# Nanobody design against a DUF4375 domain-containing protein from Comamonas

Target: MTAENSLPEDAVSHEELLDLGARLQQALKNRADPQQPVSQAVTDVMLAAFIARNLHQGGFAQLFFNAQGGYLREMADMLQNVNARNTLNLYERAVRVCLADKPGYQSFLASDFVSDSALKNALHEVSLDYFASGLQFELEAAAQLRLVCQQARIWLRQHSCL

Starting nanobody, numbered sequentially: QVQLVESGGGLVQAGGSLRLSCAASGRTKNIALMGWFRQAPGKERESVAAIRLKSGITHYADSVKGRFTISRDNSKNTVYLQMNSLKPEDTAVYYCAALGMYYGGGYRFYWYWGQGTQVTVSS

In silico complex, binder last:
Amino acid sequence: MTAENSLPEDAVSHEELLDLGARLQQALKNRADPQQPVSQAVTDVMLAAFIARNLHQGGFAQLFFNAQGGYLREMADMLQNVNARNTLNLYERAVRVCLADKPGYQSFLASDFVSDSALKNALHEVSLDYFASGLQFELEAAAQLRLVCQQARIWLRQHSCL
Amino acid sequence: QVQLVESGGGLVQAGGSLRLSCAASGRTKNIALMGWFRQAPGKERESVAAIRLKSGITHYADSVKGRFTISRDNSKNTVYLQMNSLKPEDTAVYYCAALGMYYGGGYRFYWYWGQGTQVTVSS
Repeated sequence: MTAENSLPEDAVSHEELLDLGARLQQALKNRADPQQPVSQAVTDVMLAAFIARNLHQGGFAQLFFNAQGGYLREMADMLQNVNARNTLNLYERAVRVCLADKPGYQSFLASDFVSDSALKNALHEVSLDYFASGLQFELEAAAQLRLVCQQARIWLRQHSCL
Repeated sequence: QVQLVESGGGLVQAGGSLRLSCAASGRTKNIALMGWFRQAPGKERESVAAIRLKSGITHYADSVKGRFTISRDNSKNTVYLQMNSLKPEDTAVYYCAALGMYYGGGYRFYWYWGQGTQVTVSS
């Protein structure tokens, strides 16, 4: 059971966001031309779903491990676009943890994730601050994220028979 | 797997104090964080205070800093919220929450919630 029992009716829930992200990913895989540009709204929803899933699963350590060094700027840009300022501040602190120990970061990305490391532990401290402050990215971004999700649903209808 | 039971809510005059308790039972060894959220009628649930169980590091919402204190008794798996200088704006249902961190084959974060206890602050 999530902490969303008082969520407004038209807010984007965690489950709704992940479902939309998965549907967009499938629609992108089914495109006739994979070189065709996608809208910023689609990109932002897929990044938001990626962040939401990974923060829920294992905080910033899980997020960066699964990102494997990719999308760092794009994720920051999306967080700013949806006005998730507190989440963005902690995200950037987590990036600085990684940049302060580049060899440890590379070892962490190459690891099995389960083994302890000083870098993983430092990222867990940022994750605990995120949760202790009562942040939930989807709720912080709710109004703007809803608008972006609506735009992505329009794209999905235009590019999918689903 | 984890049950949270709140107690200590009630009716109090403005300027008064209350002490909330939250006892955790069940599989509590993986609980990393416990804290309090509150929800007033027609408003979104908001964070009030939290404590990291191993380190003792605390966090407070700006609206309660200096008036509320969170503390722990790890031998009883219990956290407390001492609420002083209460204001009518503090009227809400207060929920205890706990974050479990589970490492089998990857992380699993899981939130546990109490049923809530009413705090009412009269003028």

All structures and changes in binding described here are computer predictions, not measurements.

## The CDR3 and CDR2 contacts

Trial 1. What do F109Y and W111R do to the starting nanobody? Both CDR3 residues lie against target Phe131, and Phe109 also contacts target Gln57, Gly58 and Gly59.

Result: Predicted affinity increases, making this variant the template, the best design so far. Tyr109 keeps a backbone hydrogen bond with Gln57, reaches target Ser127 and hydrogen-bonds to target His124. Arg111 bonds to the backbone of target His56. Either new polar link could help.

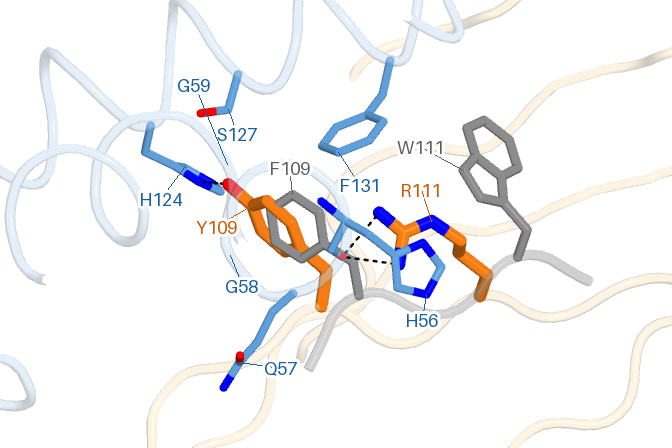
F109Y and W111R near target His56, His124 and Phe131, with old side chains gray, new ones orange and target residues blue. Only one of the repeated predictions is pictured each time, with dashes for its possible hydrogen bonds; only those that persist from model to model count as bonds in the text.

Trial 2. How do R52Y and I57K affect CDR2? Arg52 forms salt bridges with target Glu125 and Asp129 and touches Leu128, while Ile57 has no consistent contact.

Result: The variant ranks higher and becomes the template. Tyr52 covers target Leu128 and Ala132 and hydrogen-bonds to Asp129, which now pairs with Lys57. Together they probably add nonpolar contact while preserving a charge pair.

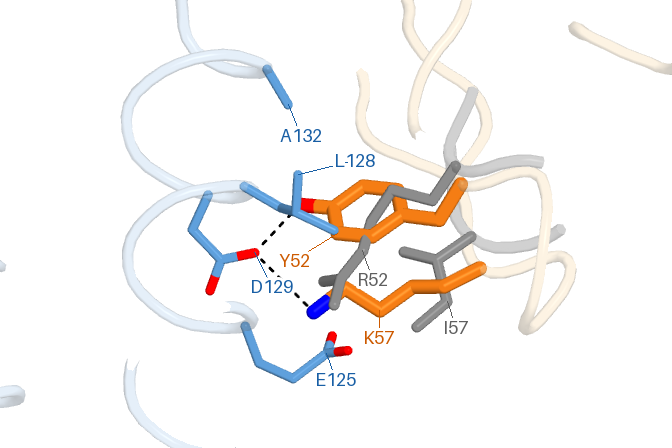
R52Y and I57K beside target Glu125, Leu128, Asp129 and Ala132.

Trial 3. What follows from Y52H and R111M? Tyr52 contacts target Leu128, Asp129 and Ala132, while Arg111 bonds to target His56 and touches Phe131.

Result: Predicted affinity falls sharply, so the template stays. His52 retains only Leu128, and Met111 only Phe131. Binder His59 picks up a bond to Asp129, but this apparently cannot offset the lost contacts.

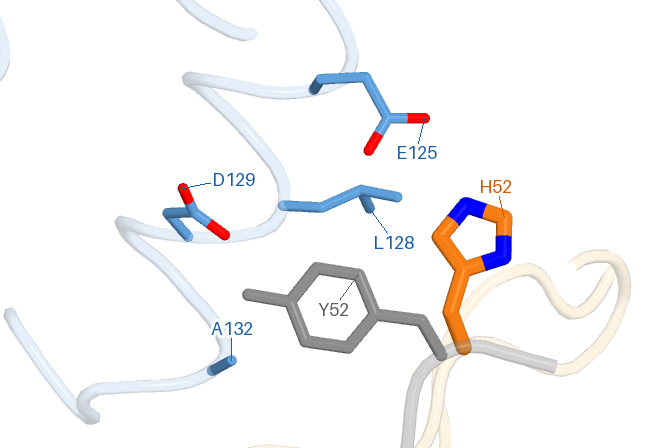
Y52H with target Glu125, Leu128, Asp129 and Ala132.

## The middle of CDR3

Trial 4. What happens with G106S and Y107D? Gly106 grazes target Phe113, and Tyr107 rests against target Lys120.

Result: Predicted affinity holds about level, and neither mutation is kept. Ser106 only brushes target Val114. Asp107 touches Phe113 and forms a salt bridge with Lys120, perhaps an even trade for the ring's packing.

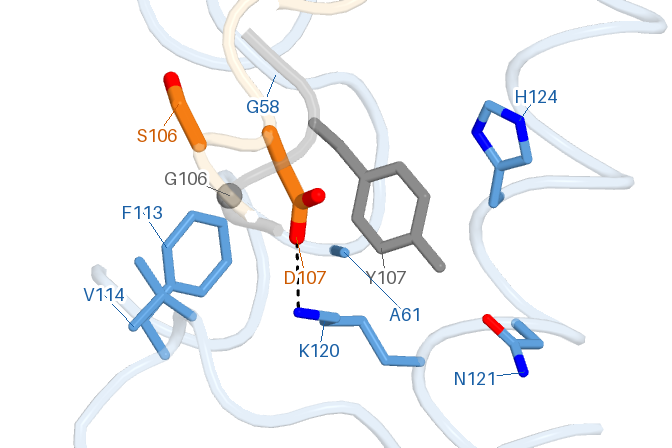
Y107D and G106S near target Phe113, Val114 and Lys120.

Trial 5. Do G106R and R108S alter the fit? Gly106 lies at the edge of target Phe113, and Arg108 leans on target Gln57.

Result: The ranking hardly moves, leaving the template in place. Arg106 skims target Gln57, Gln62 and Val114, and Ser108 makes only faint contact with Gln57. A long side chain at 108 seems dispensable in this pairing.

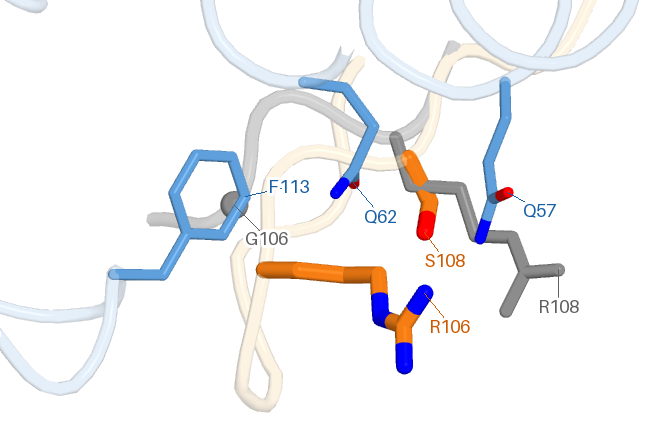
G106R and R108S with target Gln57, Gln62 and Phe113.

Trial 6. What about G106N with R108S, replacing the same residues beside target Phe113 and Gln57?

Result: Predicted affinity is essentially unchanged, and the template stands. Ser108 hydrogen-bonds to the backbone of Gln57, a residue that Asn106 just grazes. A new hydrogen bond does not guarantee a net gain.

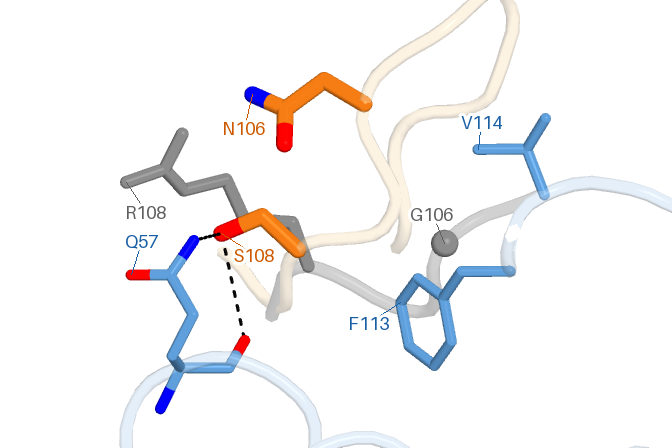
R108S and G106N near target Gln57, Phe113 and Val114.

Trial 7. What comes of Y103T and G106D? Tyr103 has no lasting target contact, and Gly106 only brushes target Phe113.

Result: Predicted affinity rises, and both mutations enter the template. Neither new residue touches the target consistently, so the contacts do not explain the gain.

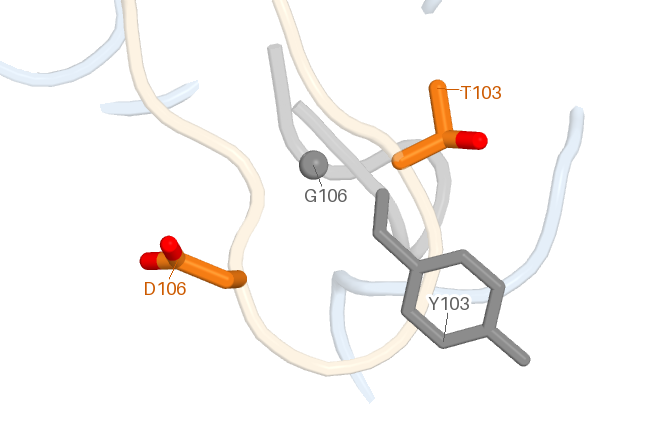
G106D and Y103T, with the old binder overlaid on the new pose and no target residue near enough to draw.

Trial 8. How does CDR3 respond to M101L, Y102N and Y110E? Met101 sits against target His124, while neither tyrosine has a regular partner on the target.

Result: This variant ranks higher, and all three mutations carry forward. Leu101 still meets His124, and Asn102 and Glu110 make no stable contact. An effect on loop shape is possible, but the contacts reveal no cause.

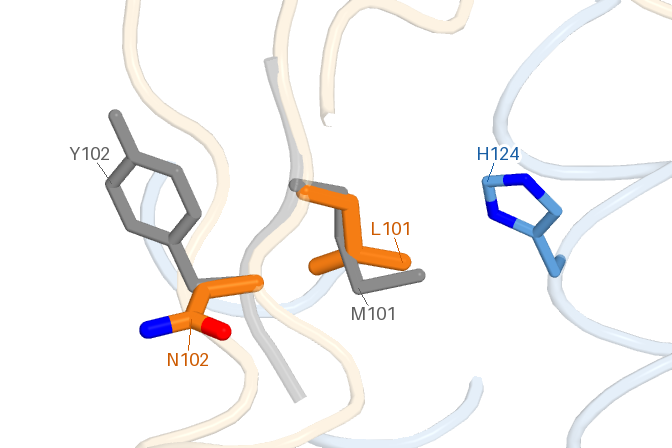
M101L and Y102N with target His124.

## Along the target helix from Lys120 to Ser133

Trial 9. What is the effect of L33P, Y52H and H59L? Leu33 in CDR1 touches target Phe131 and Ala132. Tyr52 meets target Leu128, Asp129 and Ala132, and His59 meets Ala132 and Ser133.

Result: Predicted affinity decreases steeply, and the template is retained. The variant cannot be placed reliably on the target, so its contacts are unknown. Proline may distort the binder's backbone, and all three mutations disturb the surface facing Ala132.

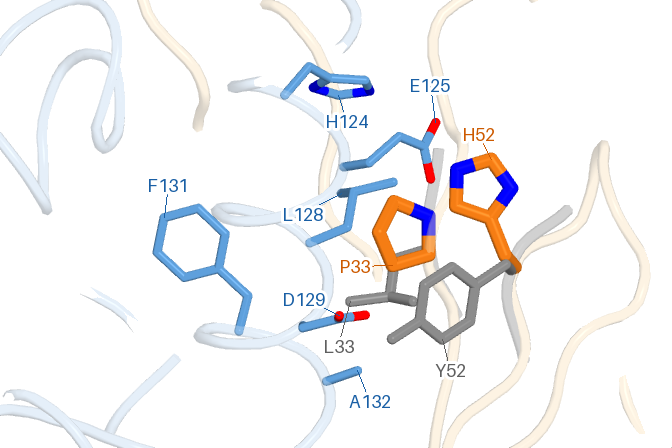
Y52H and L33P, with the variant overlaid on the earlier pose beside target Leu128, Asp129, Phe131 and Ala132.

Trial 10. Where do L101V and Y107K lead? Leu101 contacts target His124, and Tyr107 now lies against target Ala61, Phe113 and Lys120.

Result: The variant ranks far lower and is set aside. The nanobody shifts, bringing Val101 to target Phe113 and Val114, and Lys107 to target Gln62, Phe65 and Phe113. Binder Leu33 loses target Ala132. Shortening residue 101 or placing a positive charge near Lys120 could unsettle the original arrangement.

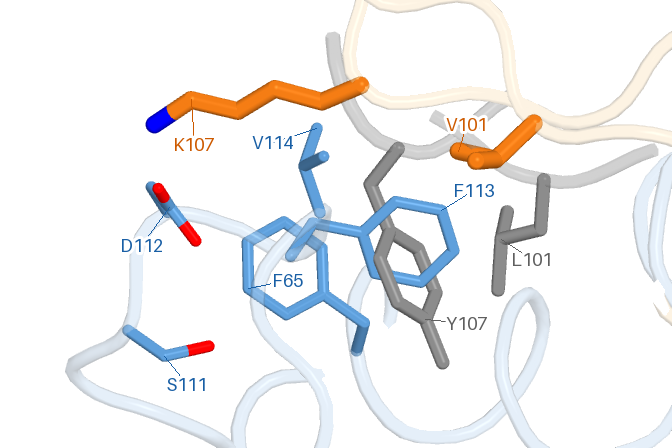
Y107K and L101V, with the old binder overlaid on the new pose near target Phe65, Phe113 and Val114.

Trial 11. What do L33I and R108H change? Leu33 rests on target Phe131 and Ala132, and Arg108 on target Gln57.

Result: A large fall in predicted affinity leaves the template as it was. His108 keeps Gln57, while Ile33 trades Phe131 for target Leu128. Isoleucine branches nearer the backbone and may fit less well, though its effect is not separated from that of His108.

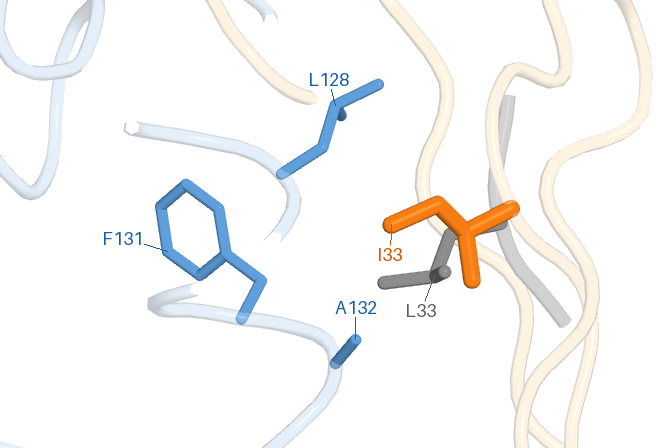
L33I beside target Leu128, Phe131 and Ala132.

Trial 12. How do L99Y and T103V fare? Leu99 contacts target Phe131, and Thr103 lightly brushes target Val114 and Asp116.

Result: Predicted affinity decreases, and both mutations are dropped. Tyr99 still meets Phe131, Val103 grazes Val114, and binder Trp113 loses target Met1. The larger ring may crowd its neighbors, but the contacts give no clear explanation.

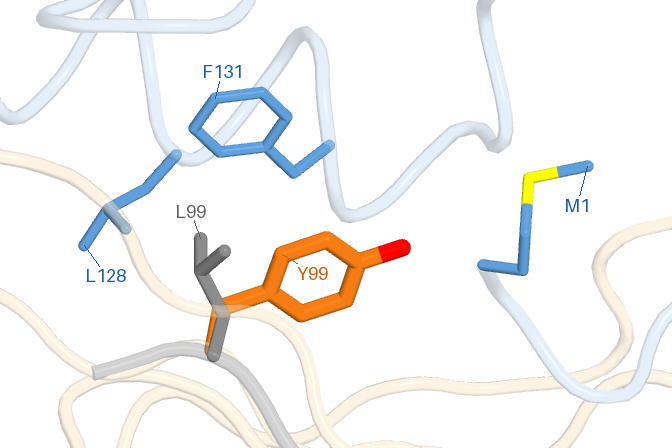
L99Y with target Met1, Leu128 and Phe131.

## Around target His56 to Gly59

Trial 13. What happens with L33N, G105R and Y109L? Leu33 touches target Phe131 and Ala132, and Gly105 skims target Val114. Tyr109 bridges the target's Gln57–Gly59 segment to His124, Ser127 and Phe131.

Result: The variant ranks much lower, so the template remains. No dependable binding position emerges. Plausibly, polar asparagine suits the nonpolar patch poorly and leucine cannot replace tyrosine's ring and hydroxyl, although Arg105 may also contribute.

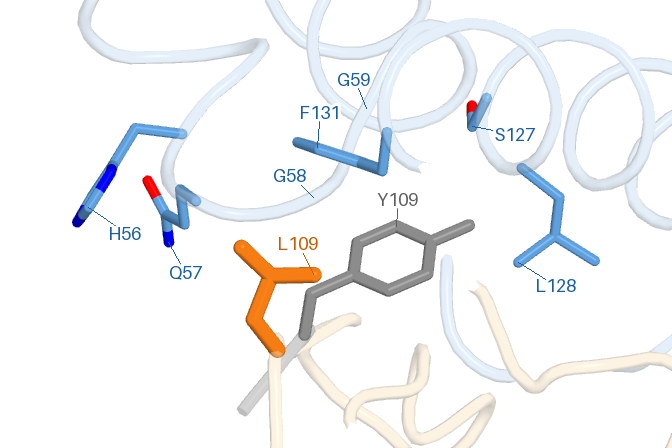
Y109L near target Gln57, Gly58, Gly59, Ser127 and Phe131.

Trial 14. What do Y107G and R111D bring? Tyr107 contacts target Ala61, Phe113 and Lys120, and Arg111 hydrogen-bonds to the backbone of target His56.

Result: Predicted affinity falls markedly, and neither mutation is adopted. Gly107 makes only glancing contacts, and Asp111 bonds to the backbone of target Met1 instead. Glycine has no side chain to pack, and aspartate cannot donate a hydrogen bond as arginine does, so both may contribute.

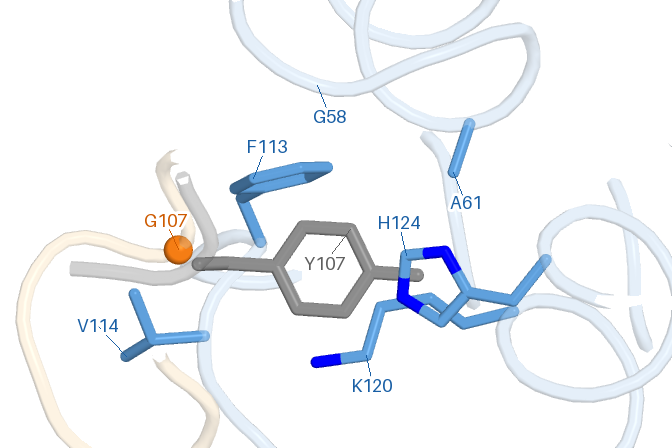
Y107G near target Ala61, Phe113 and Lys120.

Trial 15. How do the ring substitutions Y52W and Y109H combine with H59S? Tyr52 and His59 cover target Leu128, Asp129, Ala132 and Ser133, while Tyr109 reaches from target Gln57 to His124 and Phe131.

Result: Predicted affinity decreases greatly, and the template is unchanged. Trp52 keeps its packing but bonds to target Glu125 rather than Asp129, and Ser59 scarcely reaches Ala132. His109 holds target Gln57 and Gly58 but loses His124, Ser127 and Phe131, suggesting that its ring is too small to span the site.

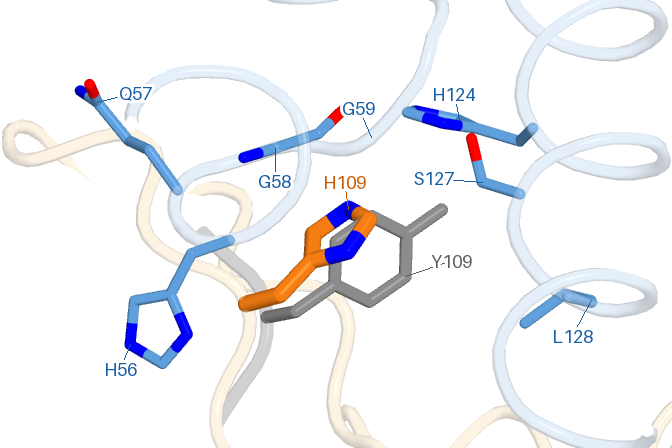
Y109H with target Gln57, Gly58, His124 and Ser127.

## What the target wants

The best design comes from trial 8 and ranks far higher than the start, with a confidently predicted interface. It carries R52Y, I57K, M101L, Y102N, Y103T, G106D, F109Y, Y110E and W111R.

Final nanobody: QVQLVESGGGLVQAGGSLRLSCAASGRTKNIALMGWFRQAPGKERESVAAIYLKSGKTHYADSVKGRFTISRDNSKNTVYLQMNSLKPEDTAVYYCAALGLNTGGDYRYERYWGQGTQVTVSS

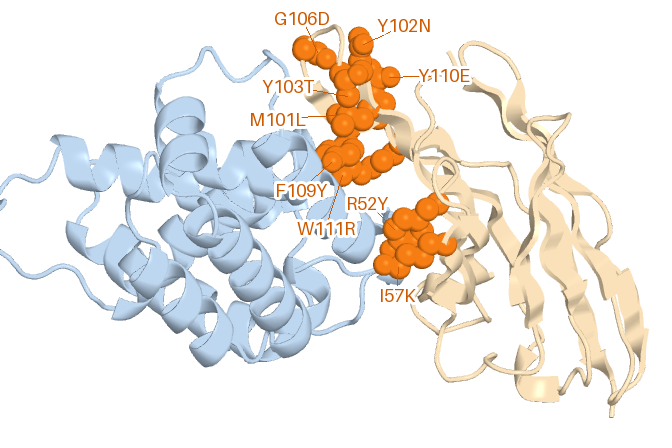
The final complex, with the target pale blue, the binder pale orange and side chains changed from the start as orange spheres.

Mutations were always tried in groups, so individual preferences are inferences. The predictions favor tyrosine at binder position 109, linking target Gln57–Gly59 to His124 and Phe131, with Arg111 donating a hydrogen bond to the target's His56 backbone. In CDR2 they favor Tyr52 over target Leu128 and Ala132, Lys57 paired with target Asp129, and His59 beside target Ser133.

Leucines at binder positions 33, 99 and 101 supply nonpolar packing around target Phe131, Ala132 and His124. Position 107 seems to need a side chain compatible with target Lys120, such as tyrosine or aspartate. Position 106 tolerates varied residues, and 108 accepts serine.

The predictions argue against combinations that replace Leu33, Tyr52, Tyr109 or Arg111, add bulk at 99, shorten 101, or put glycine or lysine at 107.